# Editing a nanobody against a HicB-like antitoxin

The target is a protein from Lactobacillales containing a HicB-like antitoxin domain, a family associated with bacterial toxin-antitoxin systems.

Target sequence: MLFYLAVFTQGERYITVTFPDIPSAITQGKTQEEALEMAQEVLGFALEDYEKYPKASDIVELQKQHPESTIAVIGIDMAAYNRRYHSKKAPNPFD

The binding site spans a short strand, neighboring helices and the tail, mixing hydrophobic and charged side chains. The binder is a 113-residue nanobody.

Starting binder: DVQLQASGGGSVQAGGSLRLSCVASQNISSMKFGGWYRQVPGSQRERVALIFGELASYAGSVEGRFTISRDNAKNSIYLQMNNLKPEDSAVYYCRARGSGYYWGQGTQVTVSS

Co-folded model of the target and the binder:
Amino acid sequence: MLFYLAVFTQGERYITVTFPDIPSAITQGKTQEEALEMAQEVLGFALEDYEKYPKASDIVELQKQHPESTIAVIGIDMAAYNRRYHSKKAPNPFD
Amino acid sequence: DVQLQASGGGSVQAGGSLRLSCVASQNISSMKFGGWYRQVPGSQRERVALIFGELASYAGSVEGRFTISRDNAKNSIYLQMNNLKPEDSAVYYCRARGSGYYWGQGTQVTVSS
Repeated sequence: MLFYLAVFTQGERYITVTFPDIPSAITQGKTQEEALEMAQEVLGFALEDYEKYPKASDIVELQKQHPESTIAVIGIDMAAYNRRYHSKKAPNPFD
Repeated sequence: DVQLQASGGGSVQAGGSLRLSCVASQNISSMKFGGWYRQVPGSQRERVALIFGELASYAGSVEGRFTISRDNAKNSIYLQMNNLKPEDSAVYYCRARGSGYYWGQGTQVTVSS
């Protein structure tokens, strides 16, 4: 089980979600519920590219850097993610 | 199973442009995650561009030159590649979400100096 901090920033039409420790993981949602769902999805998608997972930042320090944003802990089980999204029958040119 | 068909590769001179297309066999209206990857034989795959809803993320080596987009009505994801360089030569693979994440077959891009 891996845990990373996500920064939720409210815009005009949507909530933008970024992961300070995973620069490639960015997504959005029109509601907080959608943004949370998308945050977990993008986290798994971005982590597929890592041989060694990045270190997680400290929540207190991150909140100081983003005083206008909501910070949440997003968990991902990469084994469960891989079972759901990497079917044994699905083609994968890199395996 | 979802099938992805990538096309639009070819040979171009440096500075040229190509547009890659990736067509899904199923409705992609829920396709909020997709992307393009590339691989040179003998090297690890490189993530080139990802699309998340209406937002995009790019590898630093292609930022400002490549644009990822999607057309839900056509079940397609596109990669517009401008100002191509010889180091962009690779087999390009698309990826999209269906009942899981799937890969398309590769399309070759060759950029001559």

Every structure and binding outcome here comes from computation, not measurement. Each step edits the template, the best design so far. Numbering is sequential along each chain, with no antibody scheme, and residues belong to the binder unless marked as the target's.

## Step 1: p.Lys32Asn/p.Leu55Thr

Problem: Does p.Lys32Asn/p.Leu55Thr make the nanobody a weaker binder?

Solution: Yes, weaker in the prediction, so the template stays. Lys32 in CDR1 only grazes target Glu34, while Leu55 in CDR2 lies along the target strand, Ile26 to Gln28. The variant cannot be placed reliably, so its contacts offer no explanation.

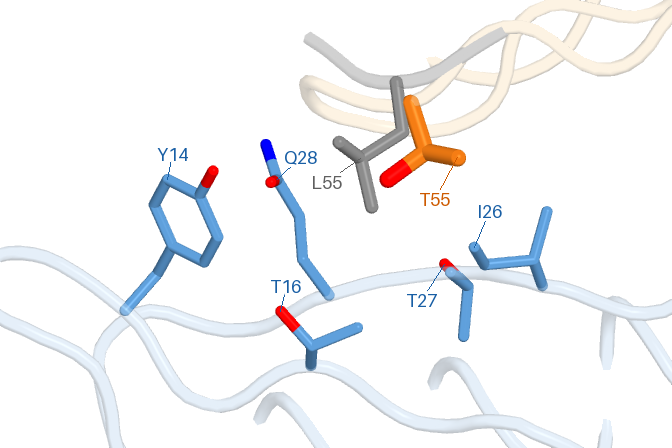
p.Leu55Thr, laid onto the template's pose near target Ile26, Thr27 and Gln28, with the old side chain gray, the new one orange and target residues blue. Each close-up shows one of several predicted models, with close polar atoms joined by dashes; a bond that most other predictions lack is treated as absent in the text.

## Step 2: p.Phe33Pro/p.Glu54Ala

Problem: What does p.Phe33Pro/p.Glu54Ala do to binding?

Solution: Nothing notable; predicted binding holds steady and the template stands. Phe33 in CDR1 covers target Met38, Glu41 and Val42. Proline touches target Glu41 and Phe45 instead, and Met31 takes up target Met38, perhaps compensating. Position 54 in CDR2 skims target Gln28 either way.

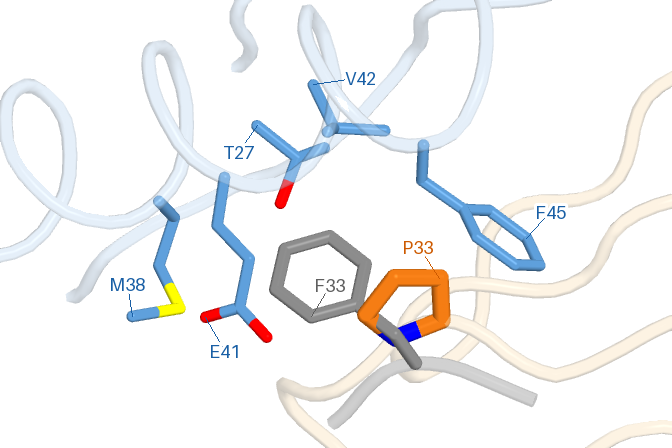
p.Phe33Pro beside target Met38, Glu41, Val42 and Phe45.

## Step 3: p.Arg97Phe

Problem: Any binding penalty from p.Arg97Phe?

Solution: None predicted, and no bonus either, so the edit is dropped. This CDR3 position exchanges a salt bridge with target Glu41 for ring contact with target Tyr85, apparently an even trade.

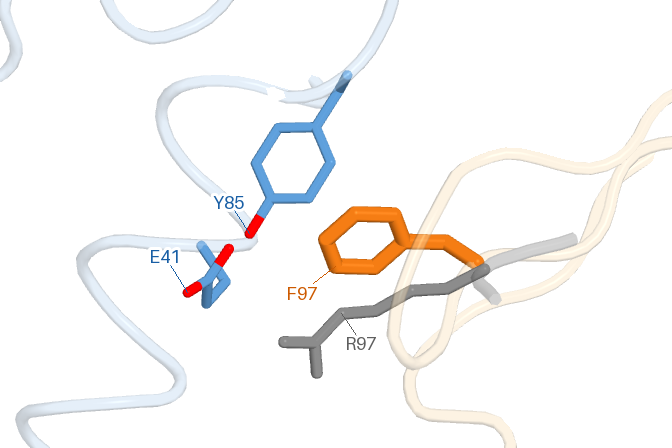
p.Arg97Phe with target Glu41 and Tyr85.

## Step 4: p.Gly53Val/p.Leu55Ile

Problem: What consequence does p.Gly53Val/p.Leu55Ile have for binding?

Solution: Essentially none in the model, and the template remains. Gly53 in CDR2 has no lasting contact, whereas valine reaches target Gln28 and Met38. Ile55 covers the same strand residues as leucine. Losses elsewhere, including Tyr101's contact with target Tyr81, may offset the gain.

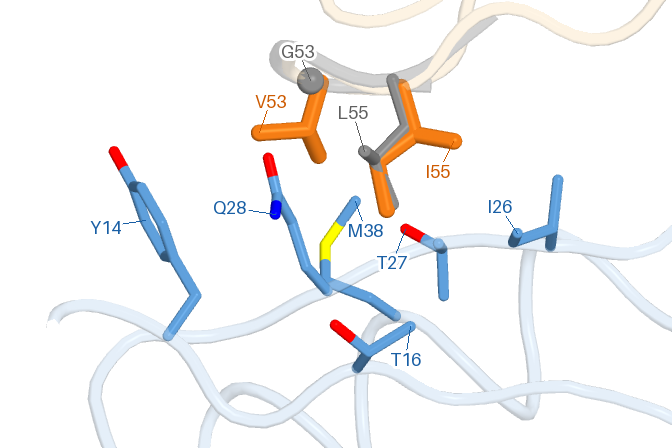
p.Gly53Val/p.Leu55Ile near target Ile26, Thr27, Gln28 and Met38.

## Step 5: p.Glu54Gly/p.Gly100Thr

Problem: Does p.Glu54Gly/p.Gly100Thr weaken binding?

Solution: No, predicted binding is stronger, and this becomes the template. Where Gly100 in CDR3 only brushes target Tyr85, threonine rests against it and hydrogen-bonds to its backbone. Gly54 stays peripheral, but the backbones of Phe52 and Gly53 now bond to target Thr27 and Gln28. Glycine's flexibility may let CDR2 settle, though either edit could be responsible.

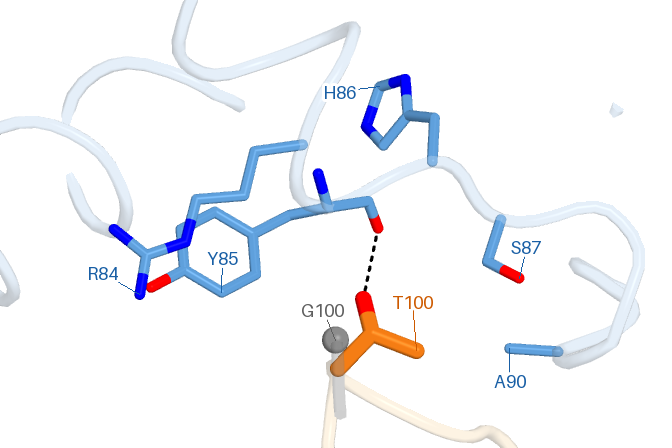
p.Gly100Thr beside target Tyr85, His86 and Ser87.

## Step 6: p.Ser99Asp

Problem: What does p.Ser99Asp do to binding?

Solution: It strengthens predicted binding and joins the template. Ser99 in CDR3 has no consistent partner, while aspartate forms a salt bridge with target Lys89. A negative charge plausibly suits this lysine-bearing stretch of the tail.

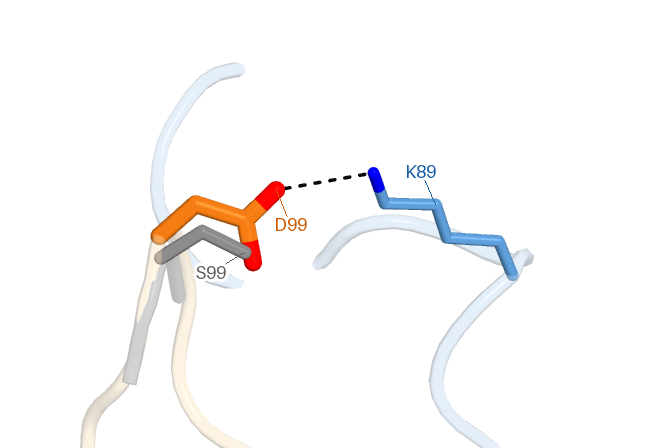
p.Ser99Asp with target Lys89.

## Step 7: p.Gly53Leu/p.Tyr102Ile

Problem: Any binding penalty from p.Gly53Leu/p.Tyr102Ile?

Solution: Yes, a large predicted penalty, and both edits are discarded. In the template, Gly53's backbone bonds to target Gln28 and Tyr102 in CDR3 leans on target Ala90. The variant yields no trustworthy pose, leaving the cause unresolved.

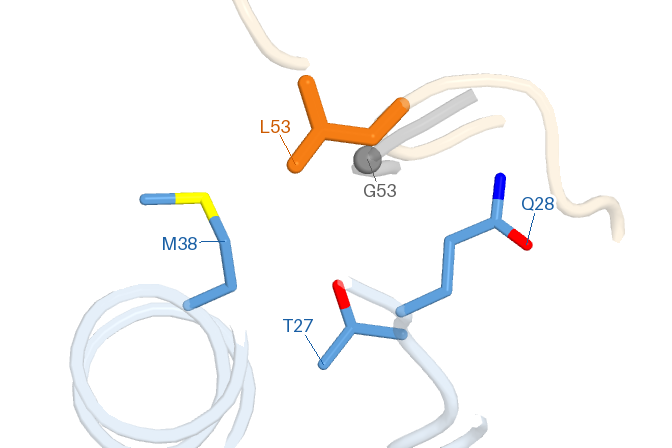
p.Gly53Leu near target Thr27, Gln28 and Met38.

## Step 8: p.Gly53Asn/p.Tyr101Thr

Problem: What consequence does p.Gly53Asn/p.Tyr101Thr have for binding?

Solution: Predicted binding is about the same, so the template stays. Asn53 keeps glycine's backbone bond, adds hydrogen bonds to target Glu34 and the target Gln28 backbone, and touches target Met38. In CDR3, Tyr101 bonds to target Glu41 and contacts target Phe45 and Tyr85. Threonine instead pairs backbone to backbone with target Tyr85 and meets target His86. Gains and losses seem to cancel.

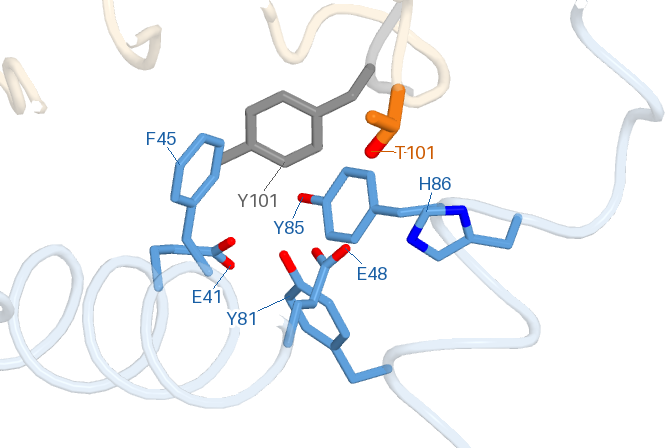
p.Tyr101Thr among target Glu41, Phe45, Tyr85 and His86.

## Step 9: p.Leu55Ala

Problem: Does p.Leu55Ala make the nanobody a weaker binder?

Solution: Yes, the model predicts weaker binding, and leucine stays. Alanine retains target Ile26 and Thr27 but loses target Gln28. Arg47's salt bridge with target Glu48 and Tyr101's bond to target Glu41 also disappear, so the cost may extend beyond the strand.

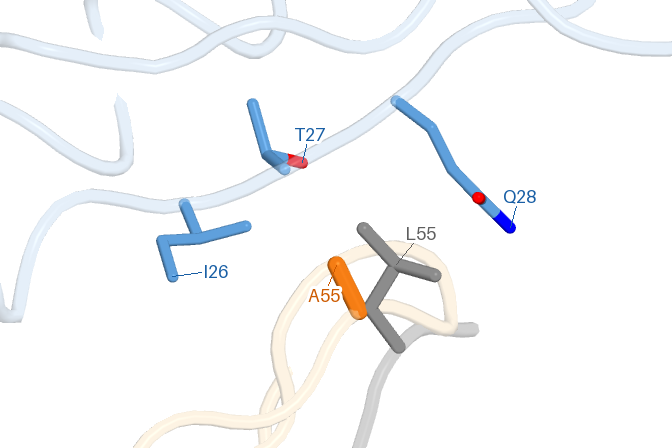
p.Leu55Ala beside target Ile26, Thr27 and Gln28.

## Step 10: p.Gly53Asn/p.Tyr101Asn

Problem: What does p.Gly53Asn/p.Tyr101Asn do to binding?

Solution: It weakens predicted binding and is set aside. Asn53 again engages target Gln28 and Met38. Asn101, however, gives up tyrosine's contacts and only skims target Glu48, Tyr85, His86 and Ala90. The design differs from step 8's only at 101, so threonine suits this spot better than asparagine, possibly through its backbone pairing.

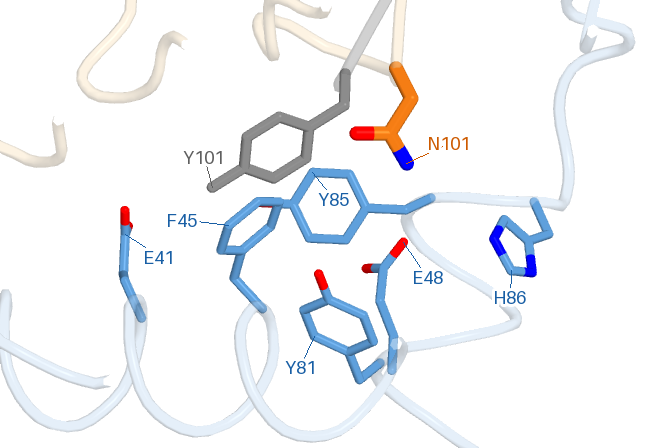
p.Tyr101Asn near target Phe45, Glu48, Tyr85 and His86.

## Step 11: p.Phe52Asn/p.Leu55Val

Problem: Any binding penalty from p.Phe52Asn/p.Leu55Val?

Solution: Yes, a predicted penalty, leaving the template in place. Phe52 in CDR2 spreads across target Met38, Glu41, Val42 and Phe45. Asparagine keeps only target Val42 from that patch, while hydrogen-bonding to target Thr27. Val55 preserves leucine's partners, making lost hydrophobic cover at 52 the likelier cause.

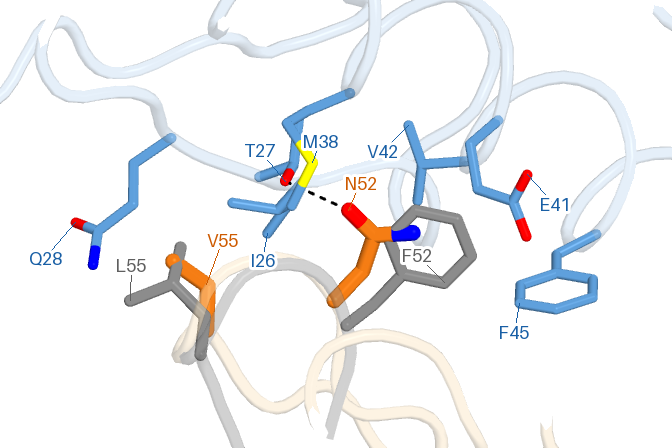
p.Phe52Asn/p.Leu55Val with target Thr27, Met38, Val42 and Phe45.

## Step 12: p.Phe52Tyr/p.Thr100Ser

Problem: What consequence does p.Phe52Tyr/p.Thr100Ser have for binding?

Solution: Binding becomes weaker in the model, and neither edit is kept. Tyr52 adds a hydrogen bond to target Glu41 but loses target Phe45. Ser100 bonds to the backbones of target Tyr85 and Ser87, without threonine's close fit against them. Both edits trade packing for polar contacts, and either could carry the cost.

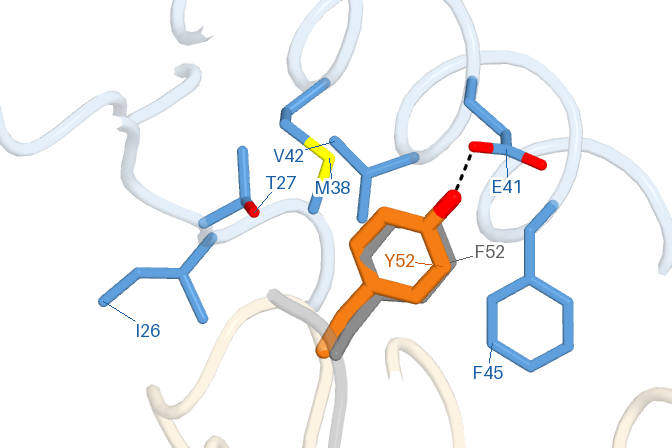
p.Phe52Tyr among target Met38, Glu41, Val42 and Phe45.

## Step 13: p.Arg97Val/p.Tyr102Asn

Problem: Does p.Arg97Val/p.Tyr102Asn weaken binding?

Solution: Yes, predicted binding drops, so the template holds. Val97 touches target Phe45 and Tyr85 but forfeits arginine's salt bridge with target Glu41 and hydrogen bond to target Tyr85. Asn102 loses tyrosine's contact with target Ala90, and Thr100's bond to target Tyr85 vanishes. Since step 3 tolerates losing the bridge, a broader loosening of CDR3 seems more likely.

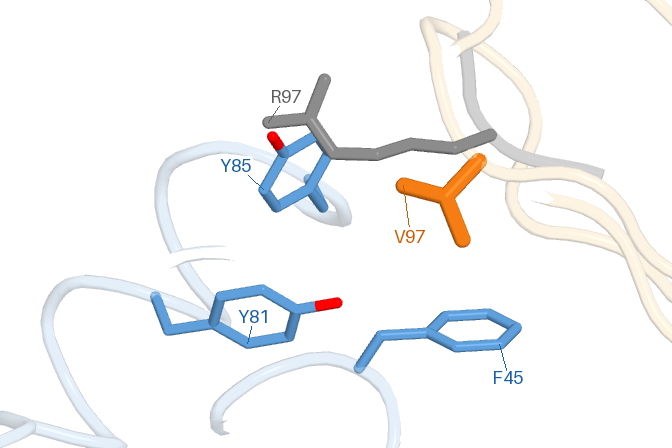
p.Arg97Val, with the old binder laid onto the new pose, near target Phe45, Tyr81 and Tyr85.

## Step 14: p.Phe33Gly/p.Gly53Asn

Problem: What does p.Phe33Gly/p.Gly53Asn do to binding?

Solution: It strengthens predicted binding, giving a new template. Phe33, by now resting on target Phe45, becomes a glycine that scarcely reaches it. Asn53 adds its bond to the target Gln28 backbone and its contact with target Met38. Framework Tyr37 gains a bond to target Asp49 as Arg45 loses its bridge there. Removing the ring may ease the fit, but neither edit is tested alone.

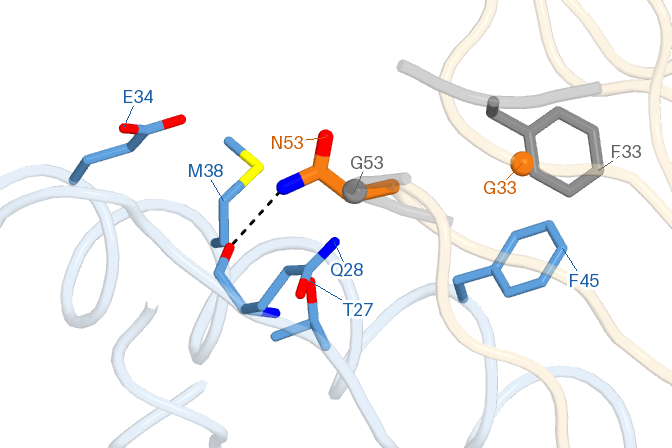
p.Phe33Gly/p.Gly53Asn near target Gln28, Glu34, Met38 and Phe45.

## Step 15: p.Leu55Phe/p.Ser57Leu

Problem: Any binding penalty from p.Leu55Phe/p.Ser57Leu?

Solution: Yes, a large one in the prediction, and the template stays. Phe55 meets the same strand residues as leucine. Ser57 in CDR2 hydrogen-bonds to the backbone of target Ser24, whereas leucine can only lean on that residue. The missing bond and added bulk are both plausible causes.

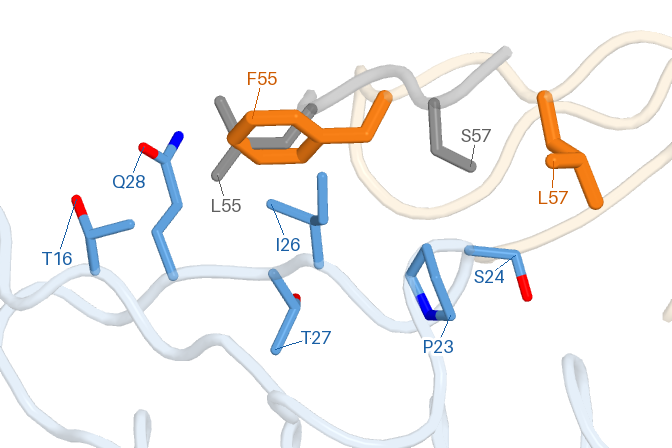
p.Leu55Phe/p.Ser57Leu along target Ser24, Ile26, Thr27 and Gln28.

## Step 16: p.Thr100Gly/p.Tyr101Asp

Problem: What consequence does p.Thr100Gly/p.Tyr101Asp have for binding?

Solution: Little or none is predicted, and the template is retained. Gly100 loses threonine's bonds to the target Tyr85 and Lys88 backbones. Asp101 gives up tyrosine's bonds to target Glu48 and Tyr81, keeps target His86, and puts a like charge near target Glu48. Arg45 regains its bridge to target Asp49, but the contacts do not really explain the tie.

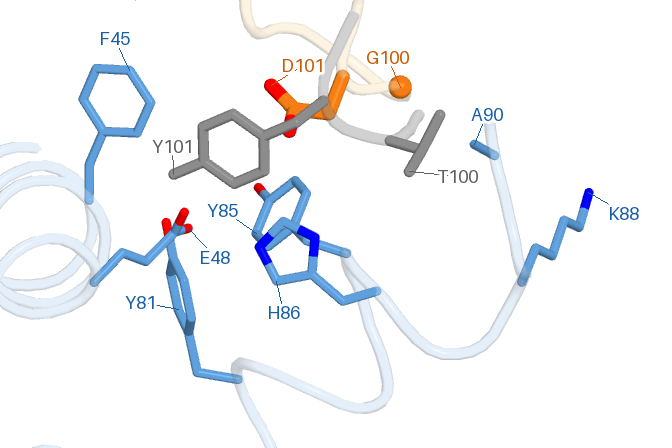
p.Thr100Gly/p.Tyr101Asp near target Glu48, Tyr85, His86 and Lys88.

## Step 17: p.Leu55Ala/p.Tyr101Thr

Problem: Does p.Leu55Ala/p.Tyr101Thr make the nanobody a weaker binder?

Solution: No, a stronger one in the model, and both edits are kept. Ala55 now retains all of leucine's strand partners, while Phe52 gains contact and a backbone bond with target Thr27. Thr101 sheds tyrosine's broad packing, still bonds to target Glu48, and pairs with the target Tyr85 backbone. Alanine's cost in step 9 suggests that its effect depends on the surrounding residues.

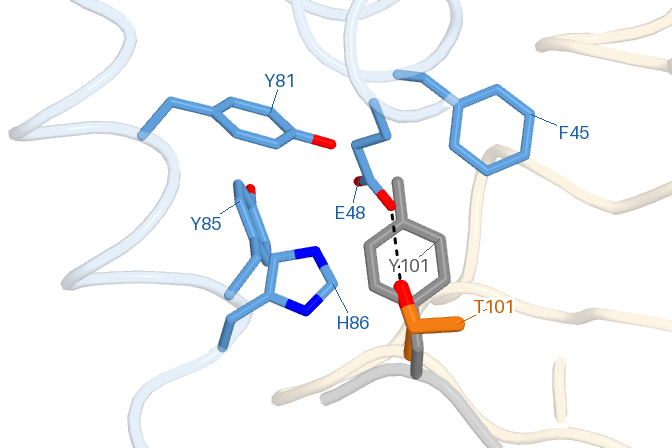
p.Tyr101Thr among target Phe45, Glu48, Tyr81, Tyr85 and His86.

## The resulting design

Step 17 gives the best design overall, with a confidently modelled interface and far better predicted binding than the start. It carries p.Phe33Gly/p.Gly53Asn/p.Glu54Gly/p.Leu55Ala/p.Ser99Asp/p.Gly100Thr/p.Tyr101Thr.

Final binder: DVQLQASGGGSVQAGGSLRLSCVASQNISSMKGGGWYRQVPGSQRERVALIFNGAASYAGSVEGRFTISRDNAKNSIYLQMNNLKPEDSAVYYCRARGDTTYWGQGTQVTVSS

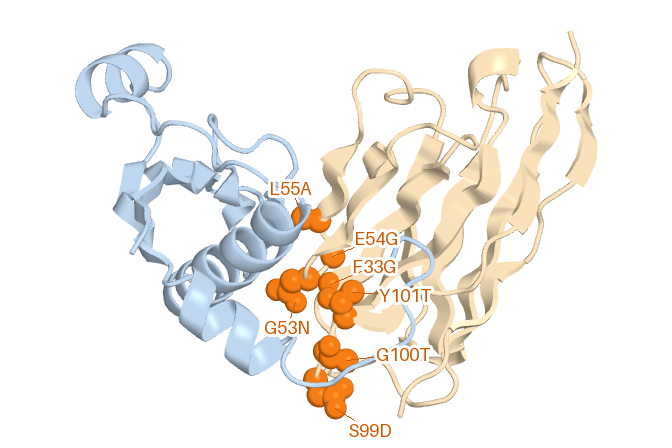
The final complex, with the target pale blue, the binder pale orange and side chains that differ from the start as orange spheres.

## What this target wants

In CDR2, the predictions favor phenylalanine at 52 over target Met38, Val42 and Phe45, with Asn53 bonding to target Gln28 and Glu34 and Ser57 to target Ser24. The best design pairs these with glycines at 33 and 54 and a compact nonpolar residue at 55, though alanine gains only in combination.

In CDR3, they favor aspartate at 99, the one gain from a single edit, which ends up paired with target Lys88. Threonines at 100 and 101 bond to the target Tyr85 backbone. Arg47, Arg95 and Arg97 meet the acidic target residues Glu41, Glu48 and Asp49, although 97 also accepts phenylalanine. Framework Tyr93 and Trp103 cover target Pro93 and Phe94, but their importance is untested.

The predictions argue against asparagine at 101 and, with less certainty because the edits come in pairs, against polar replacements at 52, bulkier residues at 55 and 57, leucine at 53, and replacing Tyr102.